A nanobody against a Xanthomonadaceae RelE/ParE family toxin

The starting design was a 123-residue nanobody seated over a helix end and the neighbouring loops and strands of its target, a type II toxin-antitoxin system RelE/ParE family toxin from Xanthomonadaceae. Every complex described here was modelled, and every outcome was predicted from those models rather than measured.

Target sequence: MIIGKAQEKELAAFPKSIRNQFLRSLEMVEVGLVPALEHEKLKAAGKGVIELKIKGSPAYRCMYVIRKNGDVVVLHSTRKTTEGQDRKLVGTTSERLKQLGPDR

Starting nanobody: EVQLVESGGRLVRTGGSLRLSCAASGFTSNIIRWGWFRQAPGKEREVVAAIKDSTGKTWHADFVKGRFTISRDNAKNTVYLQMNSLKPEDTAVYYCAATGESGLGYLDVYAYWGQGTQVTVSS

Co-folded model of the target and the binder:
């Protein structure tokens, strides 16, 4: 599982219980299992991007991709308070996916 | 092509131990992930344990609570399931499975399956 410096900072800003829920779901994904958290494809951010969801007030999101070599790469994690953040969340996720380069 | 062959299933007493093996053959690319699954009569197939080949990271289902251990022999394309403190509830057909290449950005799907090996735990 690959979590970059920026992505670790984003997760560290969450309440500990929220961060731990995301990490537990990512551990399942690491070994090829369906994550326990609610999830969906986030096609607008790029091919293969999955959004993990924690509902509530505030709500939280964690986006990841699985590379062909089996690496689970965390792209972006954020608190979600309004619908306007969907565009920002998608833009940030898409840009970080592009930074990974082609999936070979 | 890729073939997975389980071995080691048999009848054992409650409290006993058993080691299952799964040998892979006929593949030209790396297996990314291995899993052990089981299916008891009248029940749905369920995951028991999984391992990521490149890192050795493991995952075990709660119902095996440290009684079962998945491991891999890096030199042999073989995965094992060590089963200790066996209970009658562990009676099932055990399947070895592996993920192939993942690159579609979806959840990995275990695409390769063995034929299964019967484990029976008597009282």
């Amino acid at each position: 599982m690959i979590i970059g410096k920026a992505q670790e900072k984003e997760l560290a800003a969450f309440p500990k219980s929220i961060r731990n829920q995301f990490l537990r779901s990512l551990e399942m994904v690491e070994v090829g299992l369906v994550p326990a958290l609610e999830h969906e494809k986030l096609k607008a951010a790029g091919k293969g991007v999955i959004e993990l969801k924690i509902k509530g007030s505030p709500a939280y999101r964690c986006m990841y991709v699985i590379r062909k070599n089996g690496d689970v790469v965390v792209l972006h994690s954020t608190r979600k308070t309004t619908e306007g953040q969907d565009r920002k969340l998608v833009g940030t996720t898409s840009e970080r996916l592009k930074q990974l380069g082609p999936d070979r | 092509e890729v073939q997975l062959v389980e071995s080691g299933g048999r009848l054992v007493r409650t409290g006993g131990s058993l080691r299952l093996s799964c040998a892979a053959s006929g593949f030209t690319s790396n297996i990314i992930r291995w899993g052990w699954f089981r299916q008891a009569p009248g029940k749905e197939r369920e995951v028991v344990a999984a391992i990521k080949d490149s890192t050795g990271k493991t995952w075990h289902a709660d119902f095996v609570k440290g009684r079962f251990t998945i491991s891999r022999d890096n030199a042999k394309n073989t995965v094992y399931l060590q089963m200790n403190s066996l209970k009658p509830e562990d009676t099932a057909v055990y399947y070895c499975a592996a993920t192939g290449e993942s690159g579609l950005g979806y959840l990995d799907v275990y695409a390769y399956w063995g034929q299964g090996t019967q484990v029976t735990v008597s009282s």

Residues are numbered sequentially along each chain, with no antibody scheme. The binder gathered around target V31, G32 and L33, using R33 from CDR1, framework V47, A50 and W59 from CDR2, and Y110 from CDR3. Beside this largely nonpolar patch, binder K52 formed salt bridges with target E30 and D71, and binder K57 with target E27. Elsewhere in CDR3, S102 made a backbone hydrogen bond with target K68, Y106 lay against target K41, and L107 covered target V34 and P35.

Step 1 changed K to S at position 52, W to I at 59 and G to T at 105, and the modelled interface deteriorated sharply. No reliable placement emerged. Serine could not reproduce the lysine's salt bridges, and isoleucine offered less surface than tryptophan to target M28, V31 and L33, though any of the mutations could have been responsible. The starting design remained the parent sequence.

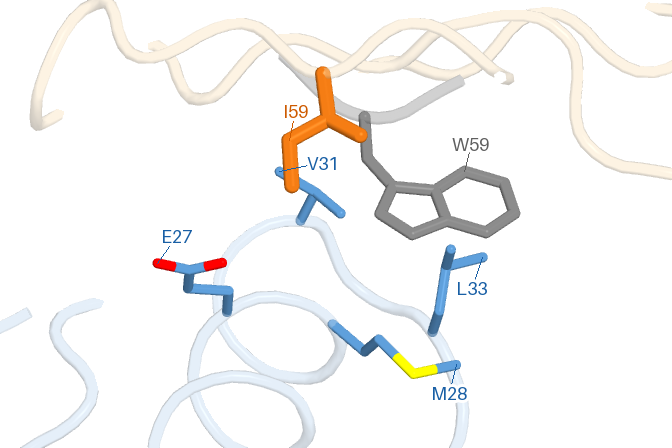
W to I at position 59 near target E27, M28, V31 and L33, with the old side chain gray, the new one orange and target residues blue. The close-ups each come from a single predicted structure, whose polar contacts are dashed; the description keeps to bonds found in a majority of the models.

Step 2 changed R to Y at position 33, S to V at 102 and G to F at 103, and the modelled interface improved. The arginine's hydrogen bonds to the backbone of target E30 and G70 gave way to a ring resting on V31 and G32. Position 102 exchanged its backbone bond for nonpolar contact with target I66, while binder F103 found no steady partner. The salt bridges to target E27 and E30 were lost, suggesting that nonpolar coverage could outweigh them. This became the parent sequence.

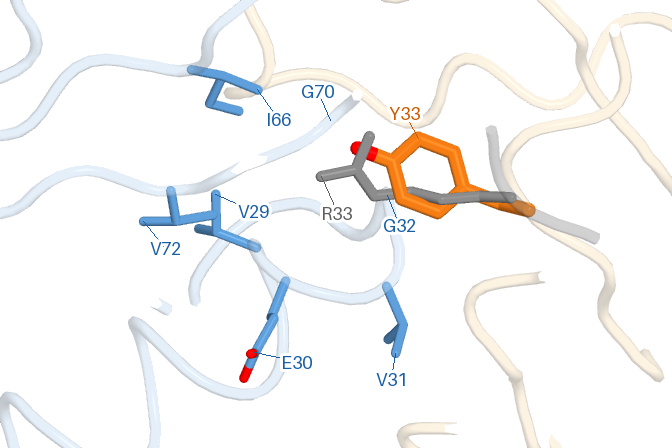
R to Y at position 33, with target E30, V31, G32 and G70.

In step 3, G to L at position 105 and V to T at 109 made the modelled interface deteriorate badly. The old residues had only grazed target I66 and G32 respectively, yet the variant could not be placed with confidence. Such light contacts hardly explained it; perhaps CDR3 needed glycine's small size or backbone freedom.

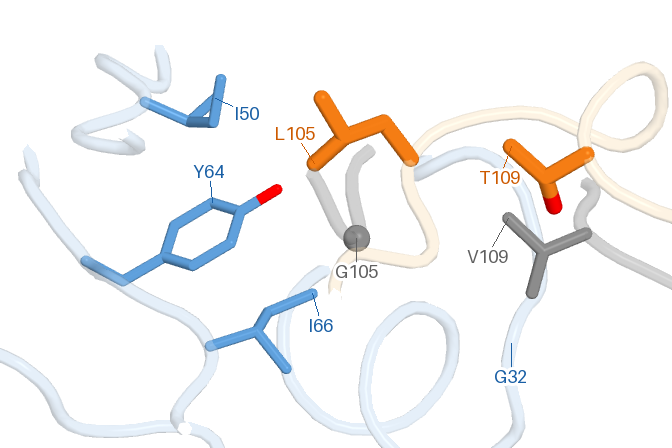
G to L at position 105 and V to T at 109, with target G32, I50, Y64 and I66.

Step 4 combined A to D at position 50, L to Y at 104 and Y to N at 110, and the modelled interface deteriorated severely, leaving no dependable pose. The alanine had touched target V31, the leucine target G48, and the tyrosine had covered target G32 and L33 while bonding to the V31 backbone. Putting a carboxylate against valine and removing that ring were both plausible costs.

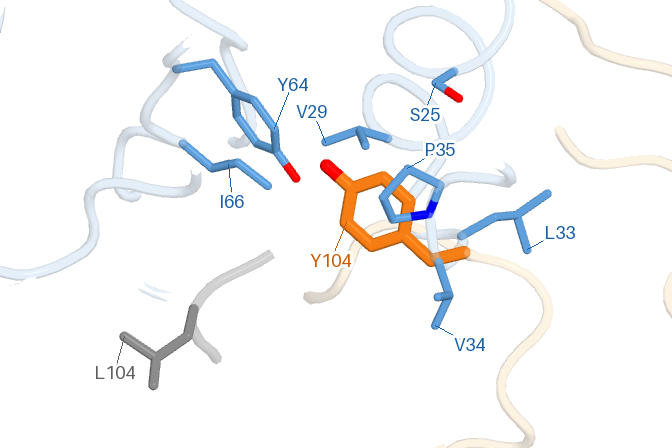
L to Y at position 104, overlaid on the earlier pose, with target V29, L33, V34, P35, Y64 and I66.

With W to D at position 59 and V to A at 102 in step 5, the modelled interface deteriorated. The aspartate still met target M28, V31 and L33 and gained a salt bridge to R24, but it sat near the like charge of target E27 and was probably a poor cover for that greasy patch. The alanine touched target K68 where valine had touched I66.

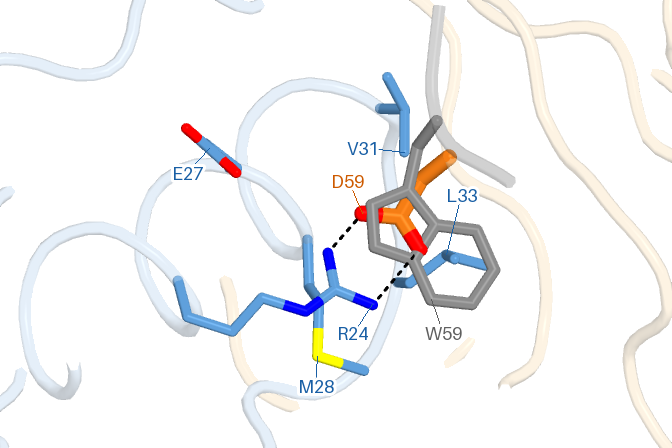
W to D at position 59, with target R24, E27, M28, V31 and L33.

Step 6 brought Y to W at position 33 and D to S at 108, and the modelled interface deteriorated. The tryptophan lay on target E30 and V31 and bonded to the E30 backbone, but gave up the tyrosine's contact with G32. The serine only brushed target G32, where aspartate had had no steady partner. The added hydrogen bond was evidently not enough to carry the pair.

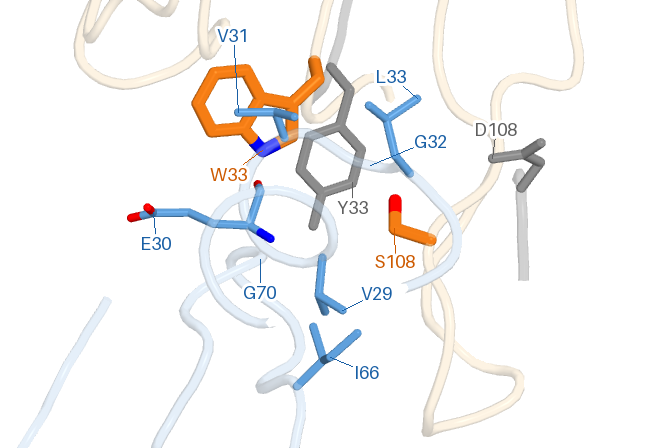
Y to W at position 33 and D to S at 108, with target E30, V31, G32 and L33.

Step 7 changed Y to F at position 106 and D to N at 108, which improved the modelled interface. The ring at 106 left target H39 and K41 for a glancing contact with I66, the previously unengaged position 108 settled against target V34, and binder L107 gained target I50. A neutral amide may have been easier than a carboxylate to seat beside valine, although neither mutation was tested alone. Both entered the parent sequence.

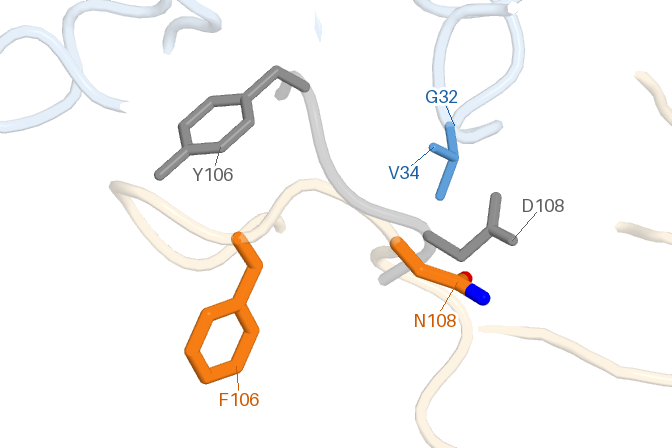
Y to F at position 106 and D to N at 108 near target G32 and V34, with the old binder overlaid on the new pose.

After K to R at position 52 and W to T at 59 in step 8, the modelled interface deteriorated greatly. Arginine kept the lysine's contacts with target G70 and D71 and added a bond to the N69 backbone. Threonine bonded to the backbone of target E27 but abandoned M28, V31 and L33, and binder N108 lost target V34. The uncovered hydrophobic patch looked the likelier cause.

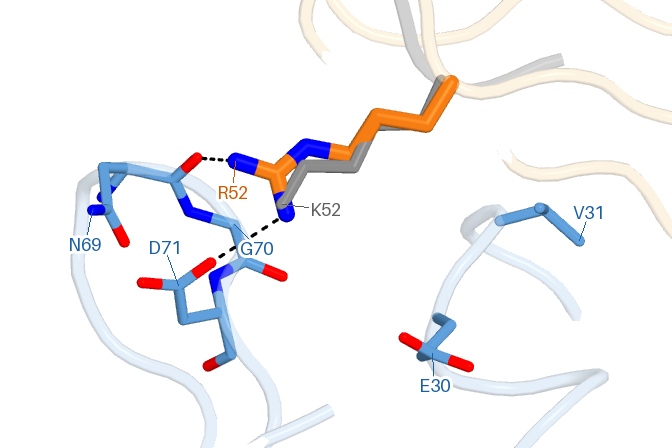
K to R at position 52, with target E30, V31, N69, G70 and D71.

Step 9 paired A to L at position 50 with W to K at 59, and the modelled interface deteriorated steeply, with no credible docking. Both old residues had rested on target V31 and L33. Leucine may have been too bulky for the alanine's space, while lysine put a charge where a broad ring had been.

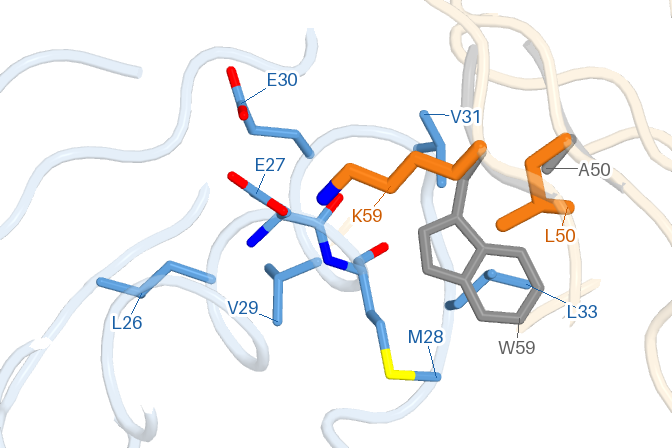
A to L at position 50 and W to K at 59, overlaid on the earlier pose, with target E27, M28, V31 and L33.

Step 10 changed K to L at position 52, F to G at 106 and N to S at 108, and the modelled interface deteriorated. Leucine lost the bond to the target G70 backbone and the salt bridge to D71, merely skimming E30 and V31. Position 106 remained in faint contact, and 108 moved from target V34 to G32. The target's turn around G70 probably favored a long hydrogen-bond donor.

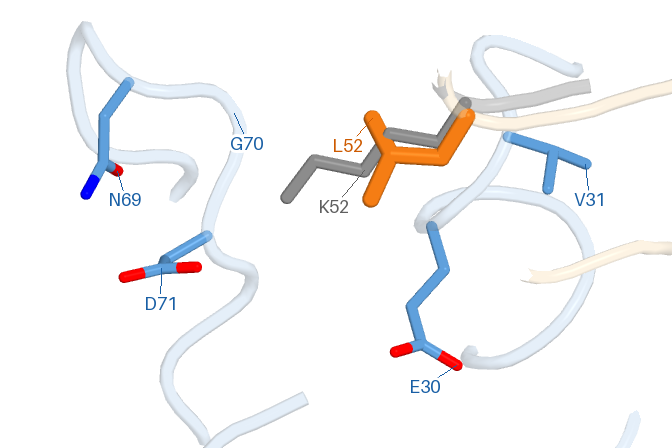
K to L at position 52, with target E30, V31, N69, G70 and D71.

In step 11, Y to T at position 33 and L to F at 107 caused the modelled interface to deteriorate. Threonine held target V31 and bonded to its backbone, but lacked the tyrosine's reach to G32 and to the G70 backbone, a hydrogen-bond partner in this parent sequence. Phenylalanine met target I66 in place of H39 and I50. Binder A50 also lost target L33, and a new salt bridge from binder D62 to target R24 apparently did not compensate.

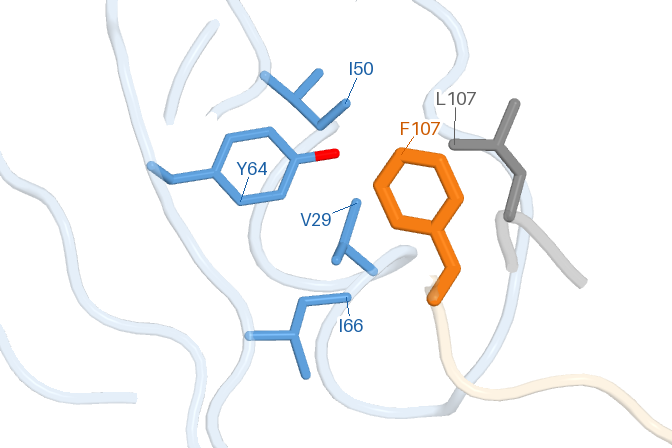
L to F at position 107 near target V29, I50, Y64 and I66, with the old binder overlaid on the new pose.

Step 12 tried Y to V at position 33 with L to S at 104; the modelled interface deteriorated. Valine retained only target V31, and serine hydrogen-bonded to target K47 but let go of G48. The nanobody shifted, its A50 slipping off target L33 and its L107 off target H39. As with threonine, a short branched residue at 33 seemed a poor substitute for the ring.

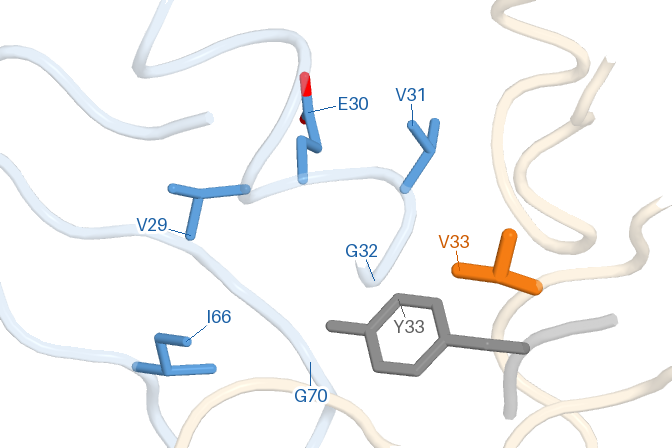
Y to V at position 33, with target E30, V31, G32 and G70.

Step 13 changed T to S at position 99 and L to S at 107, and the modelled interface improved. Position 99 had no steady target contact in either form, and 107 surrendered target H39 and I50 for a light touch on V34. Binder L104 left target K47 and G48, and binder Y33 lost its bond to target G70. In exchange, binder F103 gained target V29 and G32, and binder D62 paired with target R24. The smaller side chains may have let CDR3 resettle on the central patch. This became the parent sequence.

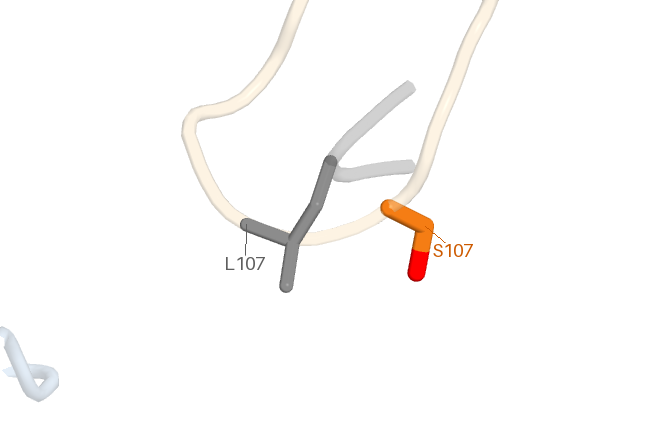
L to S at position 107, with the old binder overlaid on the new pose and no target residue near enough to draw.

Step 14, Y to H at position 33 and K to R at 57, left the modelled interface essentially unchanged. Histidine preserved the contacts with target V31 and G32 and bonded to the E30 backbone, while arginine turned the lysine's contact with target E30 into a salt bridge. Losses elsewhere, including binder F103 from target V29 and binder D62 from target R24, may have offset these gains. The parent sequence was retained.

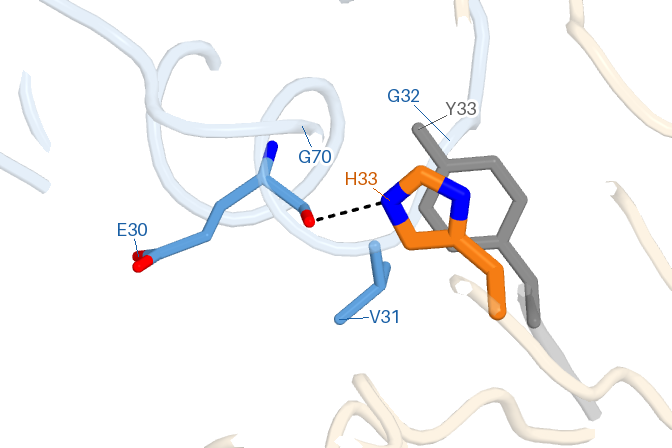
Y to H at position 33, with target E30, V31, G32 and G70.

Step 15 combined I to L at position 51, F to V at 106 and Y to I at 110, and the modelled interface deteriorated markedly. Position 51 grazed target V31 either way. Binder F106 had by now spread across target H39, E40, K41 and I50, whereas valine scarcely reached target V34. Isoleucine at 110 lost the tyrosine's hold on target V31, G32 and L33, and binder F103 came off target V29, V34 and P35. Removing the rings probably unseated much of CDR3.

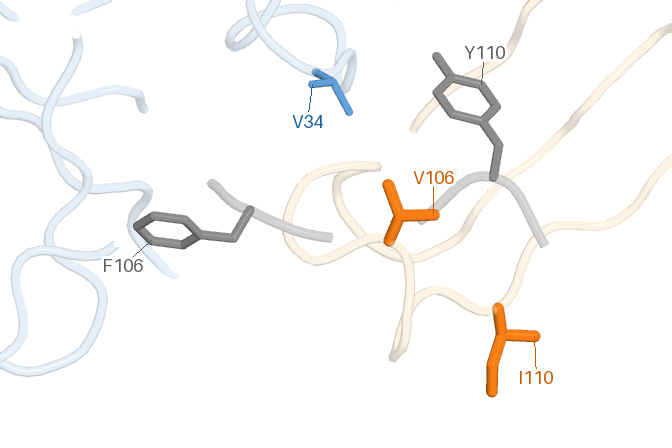
F to V at position 106 and Y to I at 110 near target V34, with the old binder overlaid on the new pose.

With V to T at position 102 and N to S at 108 in step 16, the modelled interface deteriorated. Position 102 stayed loosely beside the target stretch from I66 to G70, and 108 stayed at the edge of target V34, now also brushing G32. The contacts did not explain the result.

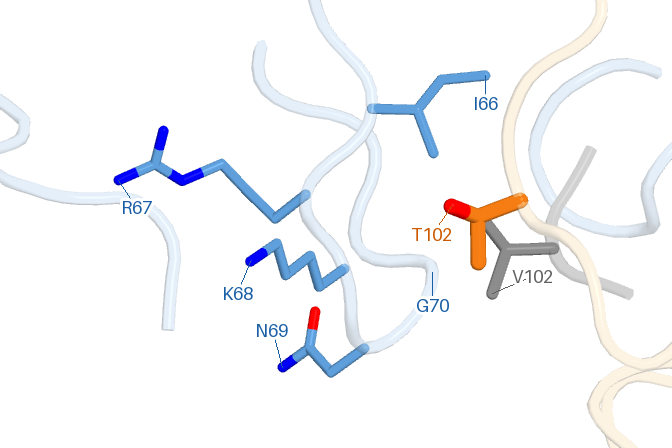
V to T at position 102, with target I66, R67, K68, N69 and G70.

Step 17 changed K to R at position 52 and L to R at 104, and the modelled interface improved. Binder R52 bonded to the backbone of both target N69 and G70, although the salt bridge to D71 went. Position 104 remained peripheral, near target I50 and I66 and now K68. A guanidinium group suits neighbouring backbone carbonyls, which may explain the gain, though the mutations were not separated. Its appearance here also pointed to the lost tryptophan as the trouble in step 8. Both arginines joined the parent sequence.

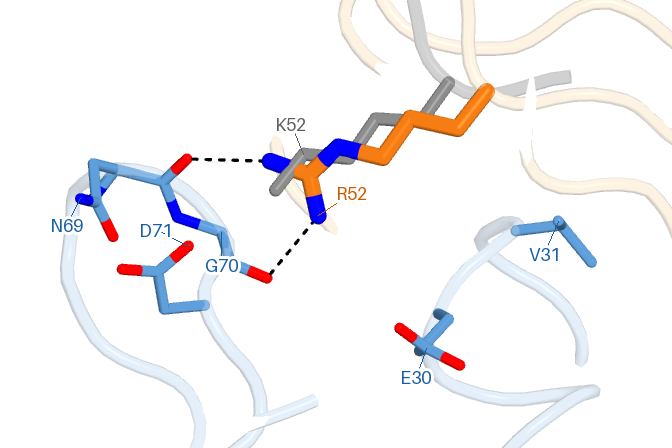
K to R at position 52, beside target N69, G70 and D71.

In step 18, T to Q at position 58 and Y to F at 110 made no appreciable difference to the modelled interface. Position 58 stayed on the fringe of target V31. Phenylalanine kept target L33 but lost G32 and the bond to the V31 backbone, suggesting that the ring mattered more than the hydroxyl. Neither mutation was carried forward.

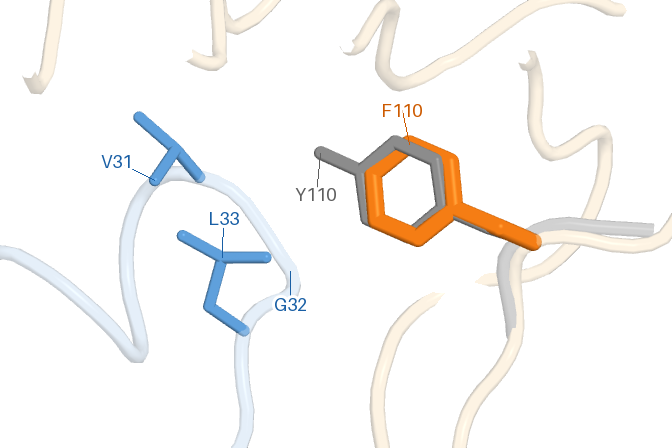
Y to F at position 110, with target V31, G32 and L33.

Step 19 changed K to H at position 57 and Y to E at 110, and the modelled interface deteriorated sharply. Histidine stayed on target E30 and added a hydrogen bond, but glutamate kept none of the tyrosine's contacts with target V31, G32 and L33. The pose shifted, and binder F103 lost target V29. A carboxylate was probably ill suited to that nonpolar surface.

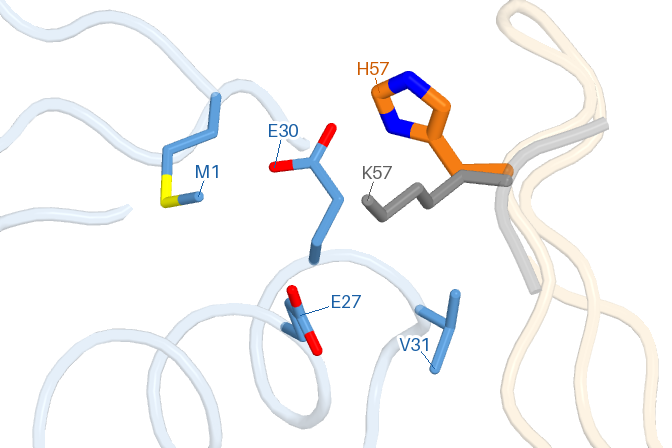
K to H at position 57, with target M1, E27, E30 and V31.

The best design was the parent sequence from step 17, with a confidently modelled interface far improved over the start. It carried Y33, R52, S99, V102, F103, R104, F106, S107 and N108, accumulated in steps 2, 7, 13 and 17.

Final nanobody: EVQLVESGGRLVRTGGSLRLSCAASGFTSNIIYWGWFRQAPGKEREVVAAIRDSTGKTWHADFVKGRFTISRDNAKNTVYLQMNSLKPEDTAVYYCAASGEVFRGFSNVYAYWGQGTQVTVSS

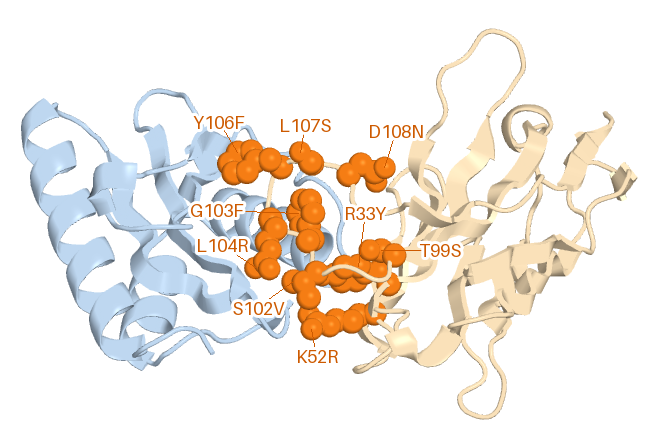
The whole final complex, with the target pale blue, the binder pale orange and the side chains that differ from the start as orange spheres.

Since mutations always came in groups, the preferences at single positions remain inferences. Above all, the predictions favored aromatic cover over the target stretch from M28 to P35. On the binder, that meant tryptophan at 59, tyrosine or phenylalanine at 110, tyrosine or histidine at 33, and phenylalanine at 103, with V47 and a small A50 alongside. Around this core they favored a long, positively charged donor at 52 for the backbone of target N69 and G70, and phenylalanine at 106 against target H39 to K41 and I50.

The predictions disfavored replacing binder W59, removing the ring at 106 or 110, enlarging A50 or G105, and putting tryptophan or a short branched residue at 33 or serine at 108. Salt bridges to target E27, E30 and D71 could be given up, and new polar contacts did not rescue modelled interfaces that had lost a central aromatic ring.